# Nanobody design review: bacterial UPF0235 protein E6J87_04550

This site on the bacterial UPF0235 protein E6J87_04550 mixes nonpolar and charged chemistry. Its strands carry proline, valine and leucine among lysines and an arginine, while a loop and a helix add acidic groups. A binder has to cover the nonpolar surface without leaving charges cut off from both water and a partner.

Target sequence: MPPARCCPSSRASRRARSVGSGVRESAPVKLPIKAIPASSRNGVAGWLGDTLKVRVTAPAERGKANAAVEAVVAEALGVAAQCVRVVTGTTSPRKVVEITGLSEAEVYHRLRMP

Starting nanobody (VHH): QVQLQESGGGLVQAGGSLRLSCAASEHDDDILAYGWFRQAPGKEREFVAAIRWVDDRTYYADSVKGRFTISRDNAKRTQYLQMSSLKPEDTAVYYCAASERLRYPGDPSRYKYWGQGTQVTVSS

Modelled complex:
Amino acid sequence: MPPARCCPSSRASRRARSVGSGVRESAPVKLPIKAIPASSRNGVAGWLGDTLKVRVTAPAERGKANAAVEAVVAEALGVAAQCVRVVTGTTSPRKVVEITGLSEAEVYHRLRMP
Amino acid sequence: QVQLQESGGGLVQAGGSLRLSCAASEHDDDILAYGWFRQAPGKEREFVAAIRWVDDRTYYADSVKGRFTISRDNAKRTQYLQMSSLKPEDTAVYYCAASERLRYPGDPSRYKYWGQGTQVTVSS
Repeated sequence: MPPARCCPSSRASRRARSVGSGVRESAPVKLPIKAIPASSRNGVAGWLGDTLKVRVTAPAERGKANAAVEAVVAEALGVAAQCVRVVTGTTSPRKVVEITGLSEAEVYHRLRMP
Repeated sequence: QVQLQESGGGLVQAGGSLRLSCAASEHDDDILAYGWFRQAPGKEREFVAAIRWVDDRTYYADSVKGRFTISRDNAKRTQYLQMSSLKPEDTAVYYCAASERLRYPGDPSRYKYWGQGTQVTVSS
């Protein structure tokens, strides 16, 4: 995957959206995560309320689970890895990731929030 | 499992201040927002204020903007509602609530846990 601008959606839809709001770019989206470390495979494991559960094979050790969470979420969203960063809960299974380059509605749509 | 307990209500003169507290009985990693609602006799329960866990963004009903401030202390599992410039119209039972949702914090149907309420009475 090419190193994206953290904006894999079309530029036309971004241009059309900016006409009425005055916002040149979407604010980063904060998404609560519950990490499940030392799983048999990486992957999105569904929703609990508005929290995304994420399985990672990486052990619970600091940093290793965070990078795996970022990668799983980025892959599920179809964005480059640098578009997703753990910003809260770096030593806790209860984490928050910050997502750039997508609107909140698009994030929830791509992650199939019910 | 989570139980919410309000405190700090009471009788206050118009123009006065009160600080309400809401303590949670235990940590719940699934709670994403805390809110305050109020209900006066004969009226529908109405939204007052909310705060999101993910970014501490706050929301207020138009009727309380500039007079009320919501905050939280995660280490103490407590949220607060600082009420200033109180009016007789603020008289109500105040309920704290907690939600596993981030969107539509003014919608009471989003809130899973509710306290039993604390009376605030503002006399003229």

All structures here are computer models, and every binding effect is predicted by scoring them rather than measured. Residues are numbered sequentially along each chain, not by an antibody convention.

In the starting model, the binder's CDR1 meets target Pro32, Lys34, Leu48, Asp50 and Arg94. CDR2 rests against target Lys30, Pro32, Arg94 and Val96, and CDR3 gathers around target Asp50 and reaches Tyr108. Each variant edits the incumbent, meaning the best binder so far, and is compared with it.

1. In our computational screen, D55E with R103N is predicted to weaken binding greatly. In the incumbent, binder Asp55 only grazes target Lys30, while binder Arg103 lies against target Tyr108. The variant has no reliable pose. Shortening Arg103 may cost that packing, but the effects of the two edits cannot be separated.

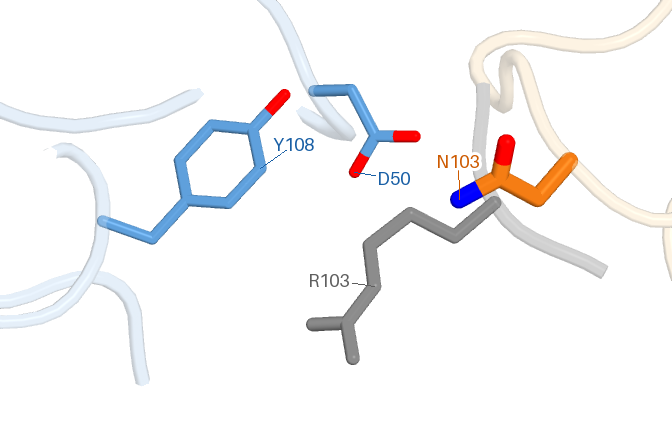
R103N is shown near target Asp50 and Tyr108, with the old side chain gray, the new one orange and target residues blue. Here and below, any dashes link polar atoms that lie close in one sampled model; a bond that most other predictions lack is treated as absent in the text.

2. Variant I31Y, scored against the target, shows a predicted loss in affinity. Binder Ile31 in CDR1 makes a backbone hydrogen bond to target Arg94. Tyr31 keeps no stable contact, and binder Asp29 stops packing against Arg94, suggesting that the larger ring shifts this stretch of the loop.

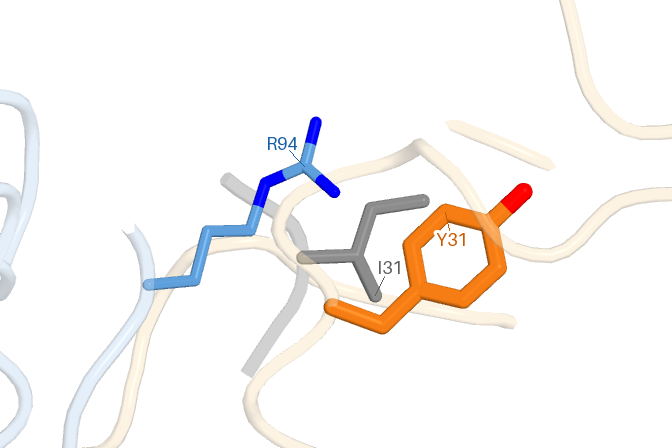
I31Y is shown with target Arg94.

3. Carrying I31E and W53Y, the nanobody is expected to bind much more weakly than the incumbent. Both original residues engage target Arg94, Ile31 through a backbone hydrogen bond and Trp53 through packing that extends to target Val96. The variant cannot be placed with confidence, and neither edit can be blamed individually.

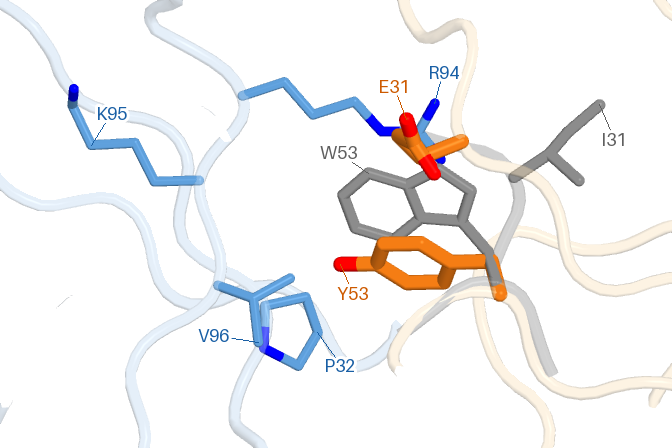
W53Y and I31E are laid onto the earlier design's pose, beside target Pro32, Arg94, Lys95 and Val96.

4. Judged against the incumbent, the R101L variant's predicted hold is far looser. Binder Arg101 in CDR3 lies against target Gly49 and Asp50 and forms a salt bridge with the latter. No dependable pose emerges with leucine, which may be a poor neighbor for the carboxylate because it offers no polar group.

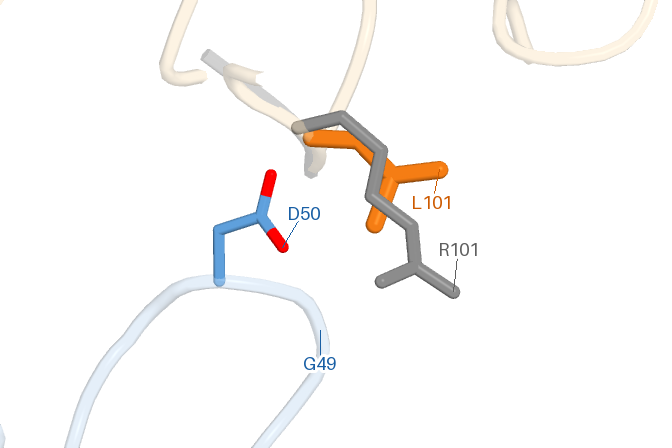
R101L is shown with target Gly49 and Asp50.

5. The screen predicts that R52Y weakens binding sharply. Binder Arg52 in CDR2 only brushes target Glu104, and the tyrosine variant has no trustworthy pose. So marginal a contact does not explain so large a loss.

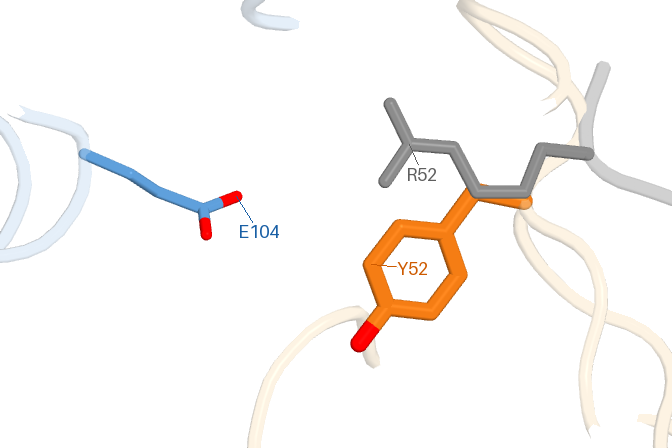
R52Y is shown with target Glu104.

6. Variant W53Y scores as essentially unchanged in predicted affinity, so the starting design remains the incumbent. Binder Trp53 covers target Arg94 and Val96, whereas Tyr53 has no lasting contact. Binder Asp30 moves its salt bridge from target Lys34 to Arg94, binder Ile31 loses its backbone bond to Arg94, and binder Arg103 gains contact with target Met113. These gains and losses may roughly cancel.

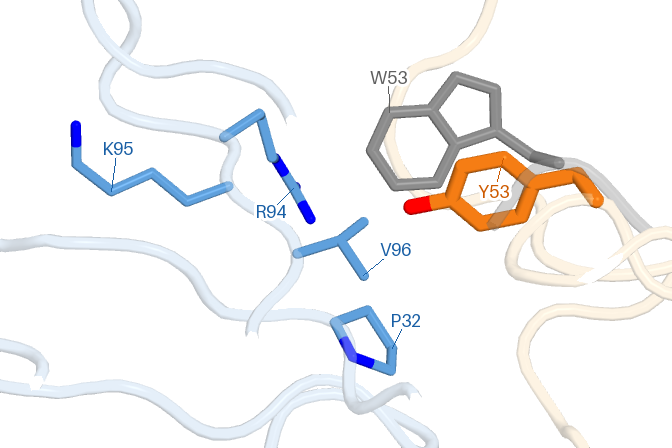
W53Y is shown with target Pro32, Arg94, Lys95 and Val96.

7. Carrying R52L and G106Y, the nanobody is predicted to bind more strongly, and both edits enter the incumbent. Leu52 gives up arginine's faint contact with target Glu104, and binder position 106 in CDR3 has no consistent target contact before or after. The contacts leave the gain unexplained. An effect on loop shape is possible, but neither edit can take the credit alone.

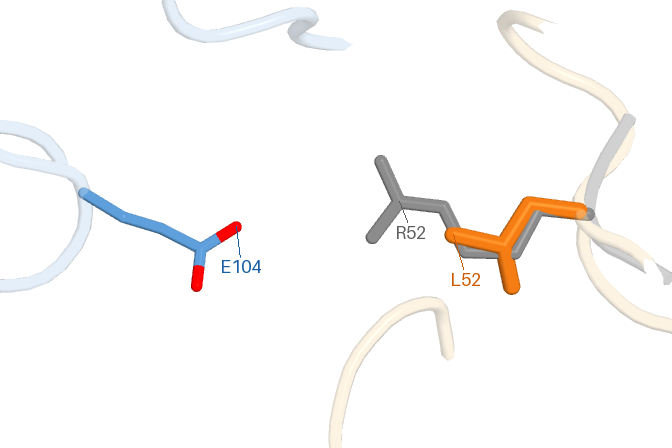
R52L is shown with target Glu104.

8. Against the new incumbent, the W53V variant's modelled hold is much looser. The edit removes the ring that covers target Arg94 and Val96, and no convincing pose remains. Tyrosine also gives up those contacts without a penalty, so the cause may lie elsewhere, perhaps in how β-branched valine constrains the CDR2 backbone.

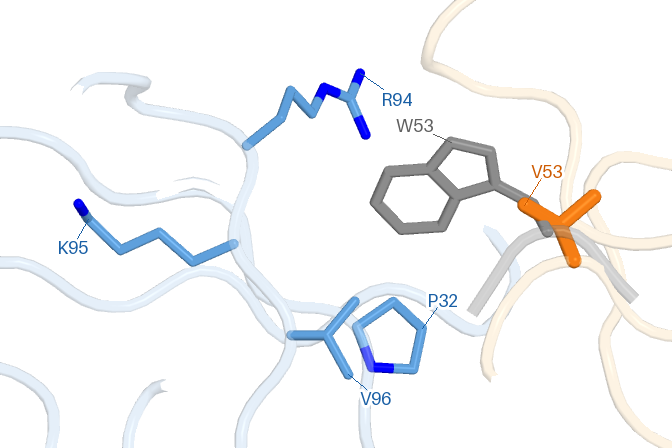
W53V is shown with target Pro32, Arg94, Lys95 and Val96.

9. In the screen, R101Y is predicted to strengthen binding, and it is carried forward. Binder Arg101 had packed against target Asp50 and paired with its charge. Tyr101 lies against target Gly49 and Asp50, while binder Arg103 takes over the salt bridge. A flat ring with a polar tip may suit this loop better than leucine does, although R101L was tested on an earlier incumbent.

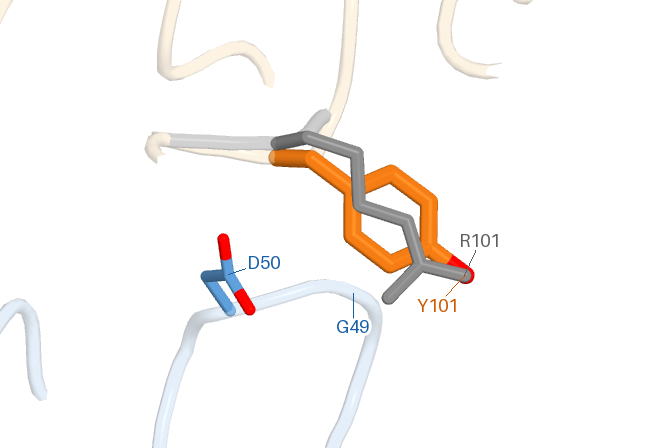
R101Y is shown with target Gly49 and Asp50.

10. Variant D30E with L102T shows a computed loss in affinity. Binder Glu30 still touches target Leu48 but lacks aspartate's salt bridge to target Lys34. Binder Thr102 keeps the backbone bond to target Asp50 and adds a hydrogen bond, yet loses leucine's packing against target Pro32 and Asp50. Binder Arg103 gains packing against Asp50, while binder Asp29 loses a salt bridge to target Arg94. Either edit could account for the decline.

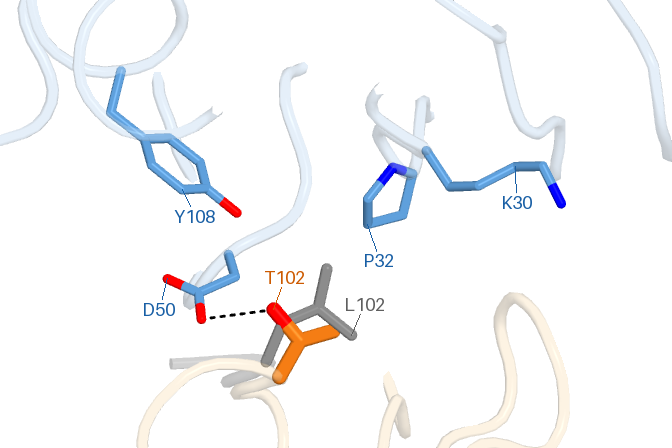
L102T is shown with target Lys30, Pro32, Asp50 and Tyr108.

11. With L102P, the nanobody is expected to be a far weaker binder than the incumbent. Binder Leu102 sits against target Pro32 and Asp50 and makes a backbone hydrogen bond to Asp50. Proline lacks an amide hydrogen and restricts the backbone, so it could disrupt both roles, though there is no reliable pose to confirm this.

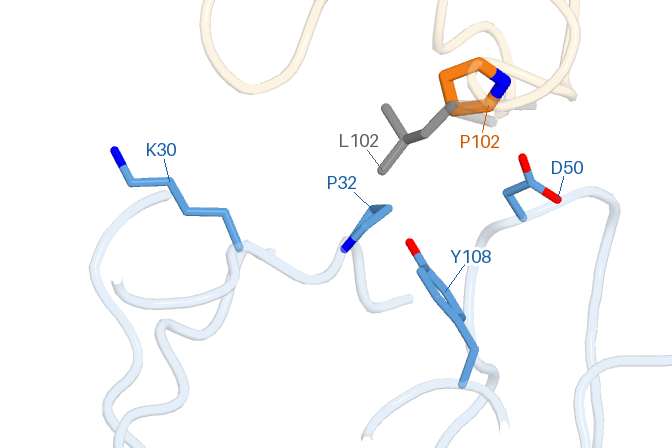
L102P is shown with target Lys30, Pro32, Asp50 and Tyr108.

12. Compared with the incumbent, the R103Y variant has a looser predicted hold. Binder Arg103 gives target Asp50 a backbone hydrogen bond and a salt bridge, and leans on target Tyr108. Tyr103 retains the backbone bond, packs against target Asp50, Glu104 and Tyr108, and hydrogen-bonds to Glu104. The broader contact apparently fails to repay the lost charge pair.

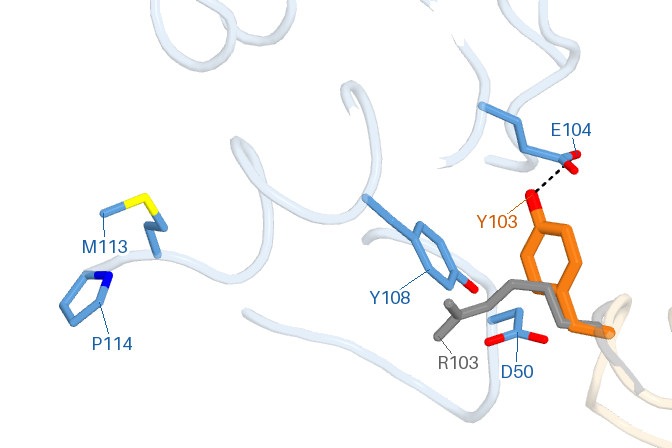
R103Y is shown with target Asp50, Glu104, Tyr108, Met113 and Pro114.

13. W53N is predicted to leave binding about the same, and the incumbent keeps Trp53. Asparagine abandons the packing against target Arg94 and Val96 and finds no steady partner. As with tyrosine, binder Asp30 gains a salt bridge to Arg94 while binder Ile31 loses its backbone bond there. CDR1 seems able to compensate for some replacements of the tryptophan.

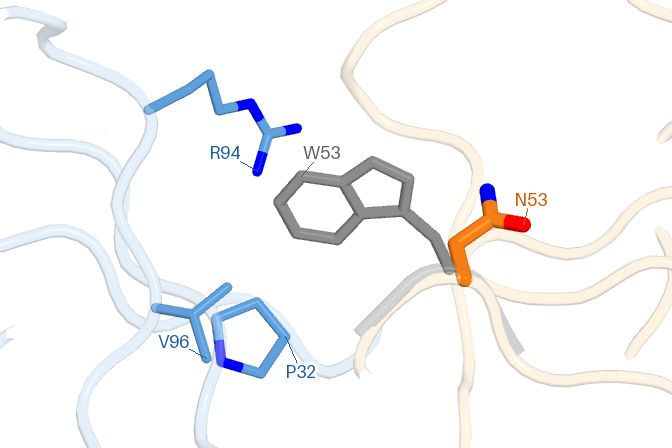
W53N is shown with target Pro32, Arg94 and Val96.

14. Variant Y101S with L102I, scored against the target, shows a large predicted loss in affinity. Binder Ser101 hydrogen-bonds to target Asp50 in place of the ring's packing against Gly49 and Asp50. Binder Ile102 preserves leucine's Asp50 contacts but no longer reaches target Pro32. Thinner packing across CDR3 is a plausible cause, with each edit's share unknown.

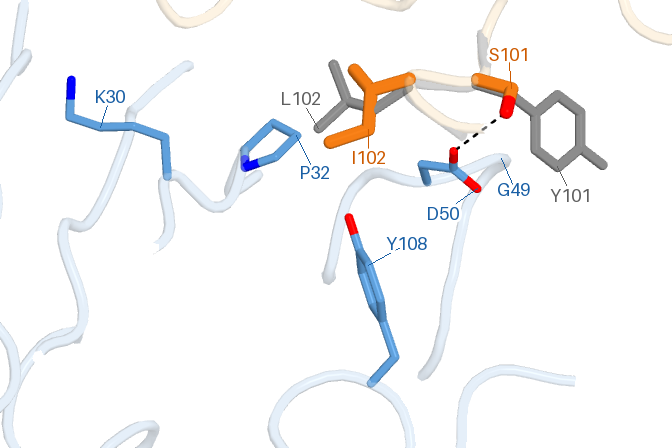
L102I and Y101S are shown with target Lys30, Pro32, Gly49, Asp50 and Tyr108.

15. Carrying L32F, the nanobody is predicted to bind far less tightly than the incumbent. Binder Leu32 in CDR1 touches both Pro32 and Asp50 of the target. The variant cannot be positioned reliably, perhaps because a rigid phenyl ring is too bulky for that space.

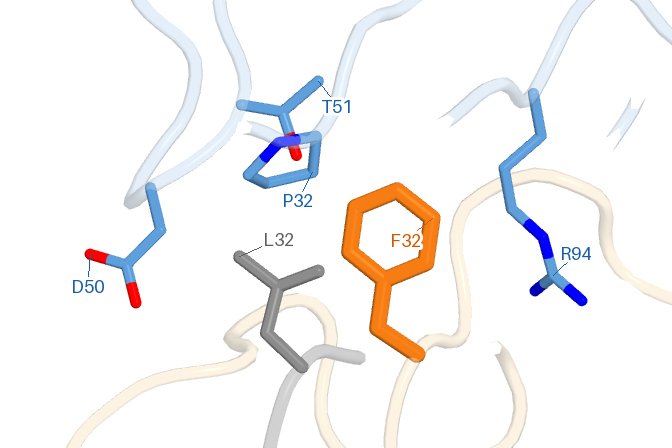
L32F is shown with target Pro32, Asp50, Thr51 and Arg94.

16. Judged against the incumbent, the R103S variant's computed hold is far looser. Binder Ser103 keeps the backbone bond to target Asp50, but a neutral hydrogen bond replaces the salt bridge and the contact with target Tyr108 disappears. Binder Asp29 also loses its salt bridge to target Arg94. Giving up both charge and reach may explain why serine costs more than tyrosine.

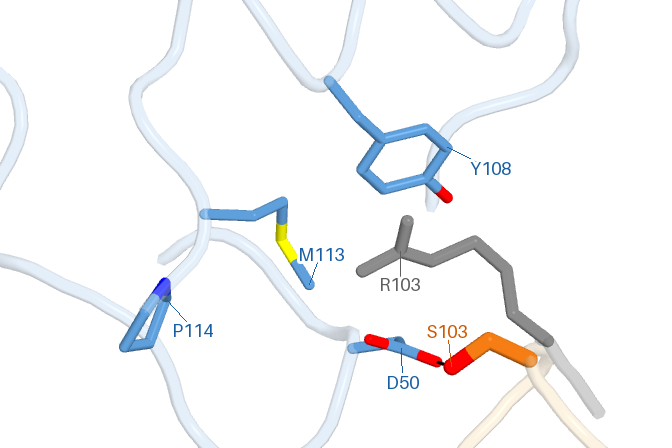
R103S is shown with target Asp50, Tyr108, Met113 and Pro114.

17. In the screen, L32N is predicted to strengthen binding, and it joins the incumbent. Binder Asn32 still rests on target Pro32, and exchanges leucine's packing against target Asp50 for a hydrogen bond to target Thr51. The gain comes even though binder Asp29 loses its salt bridge to target Arg94. A compact amide seems to fit this partly polar spot better than leucine or phenylalanine.

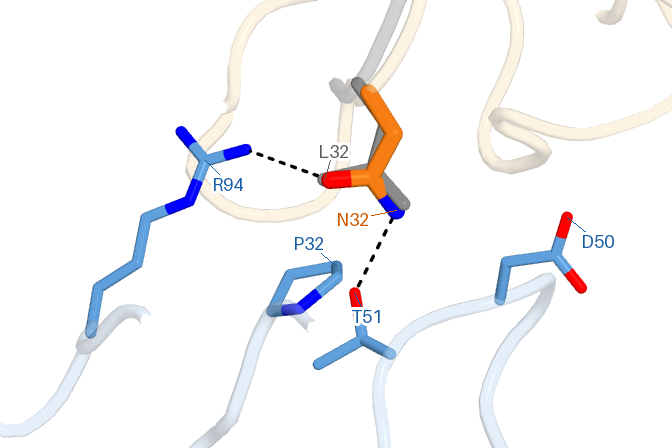
L32N is shown with target Pro32, Asp50, Thr51 and Arg94.

18. Variant R103F scores as a predicted loss in affinity. Binder Phe103 lies against target Asp50, Glu104 and Tyr108 but makes neither arginine's salt bridge nor its backbone bond to Asp50. Binder Arg57 gains a salt bridge to Glu104, and binder Val54 loses contact with target Pro32. Again, aromatic packing appears not to replace a positive charge beside Asp50.

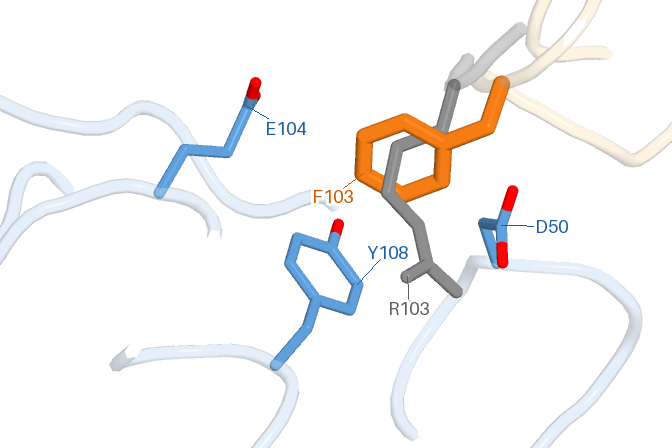
R103F is shown with target Asp50, Glu104 and Tyr108.

The best design overall carries L32N, R52L, R101Y and G106Y. It is predicted to bind far better than the start, and its interface is modelled with confidence.

Final sequence: QVQLQESGGGLVQAGGSLRLSCAASEHDDDINAYGWFRQAPGKEREFVAAILWVDDRTYYADSVKGRFTISRDNAKRTQYLQMSSLKPEDTAVYYCAASEYLRYPYDPSRYKYWGQGTQVTVSS

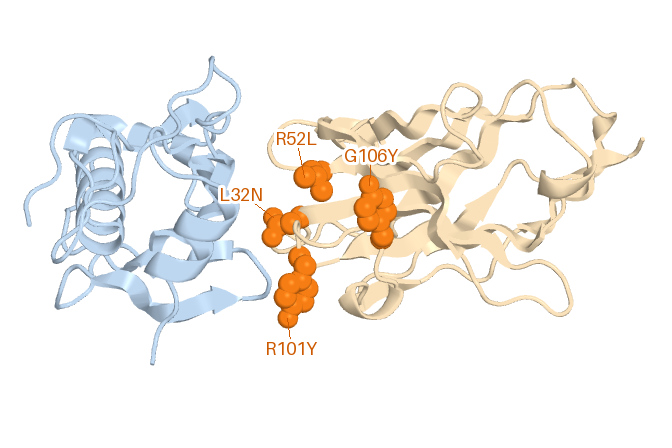
The whole final complex is shown with the target pale blue, the binder pale orange and the side chains that differ from the start as orange spheres.

The predictions favor a CDR3 that surrounds target Asp50, with backbone hydrogen bonds from binder Glu100, Leu102 and Arg103. Among the side chains tried, they prefer tyrosine at 101 against target Gly49 and Asp50, leucine at 102 reaching target Pro32, and arginine at 103 pairing with Asp50 while touching target Tyr108.

In CDR1, they favor a small polar Asn32 bonded to target Thr51. The best model also keeps binder Asp30 paired with target Lys34, and binder Asp29 and Ile31 making backbone bonds to target Arg94. Binder Trp53 and Val54 cover target Pro32 and Val96, although tyrosine or asparagine at 53 does about as well. Binder Leu52 and Tyr106 are supported only as a pair.

On the binder, the predictions argue against aromatic rings at 31, 32, 52 and 103, valine at 53, leucine at 101, proline at 102 and serine at 103. In CDR3, every variant that trades packing for a short side chain's hydrogen bond to target Asp50 is predicted to bind more weakly.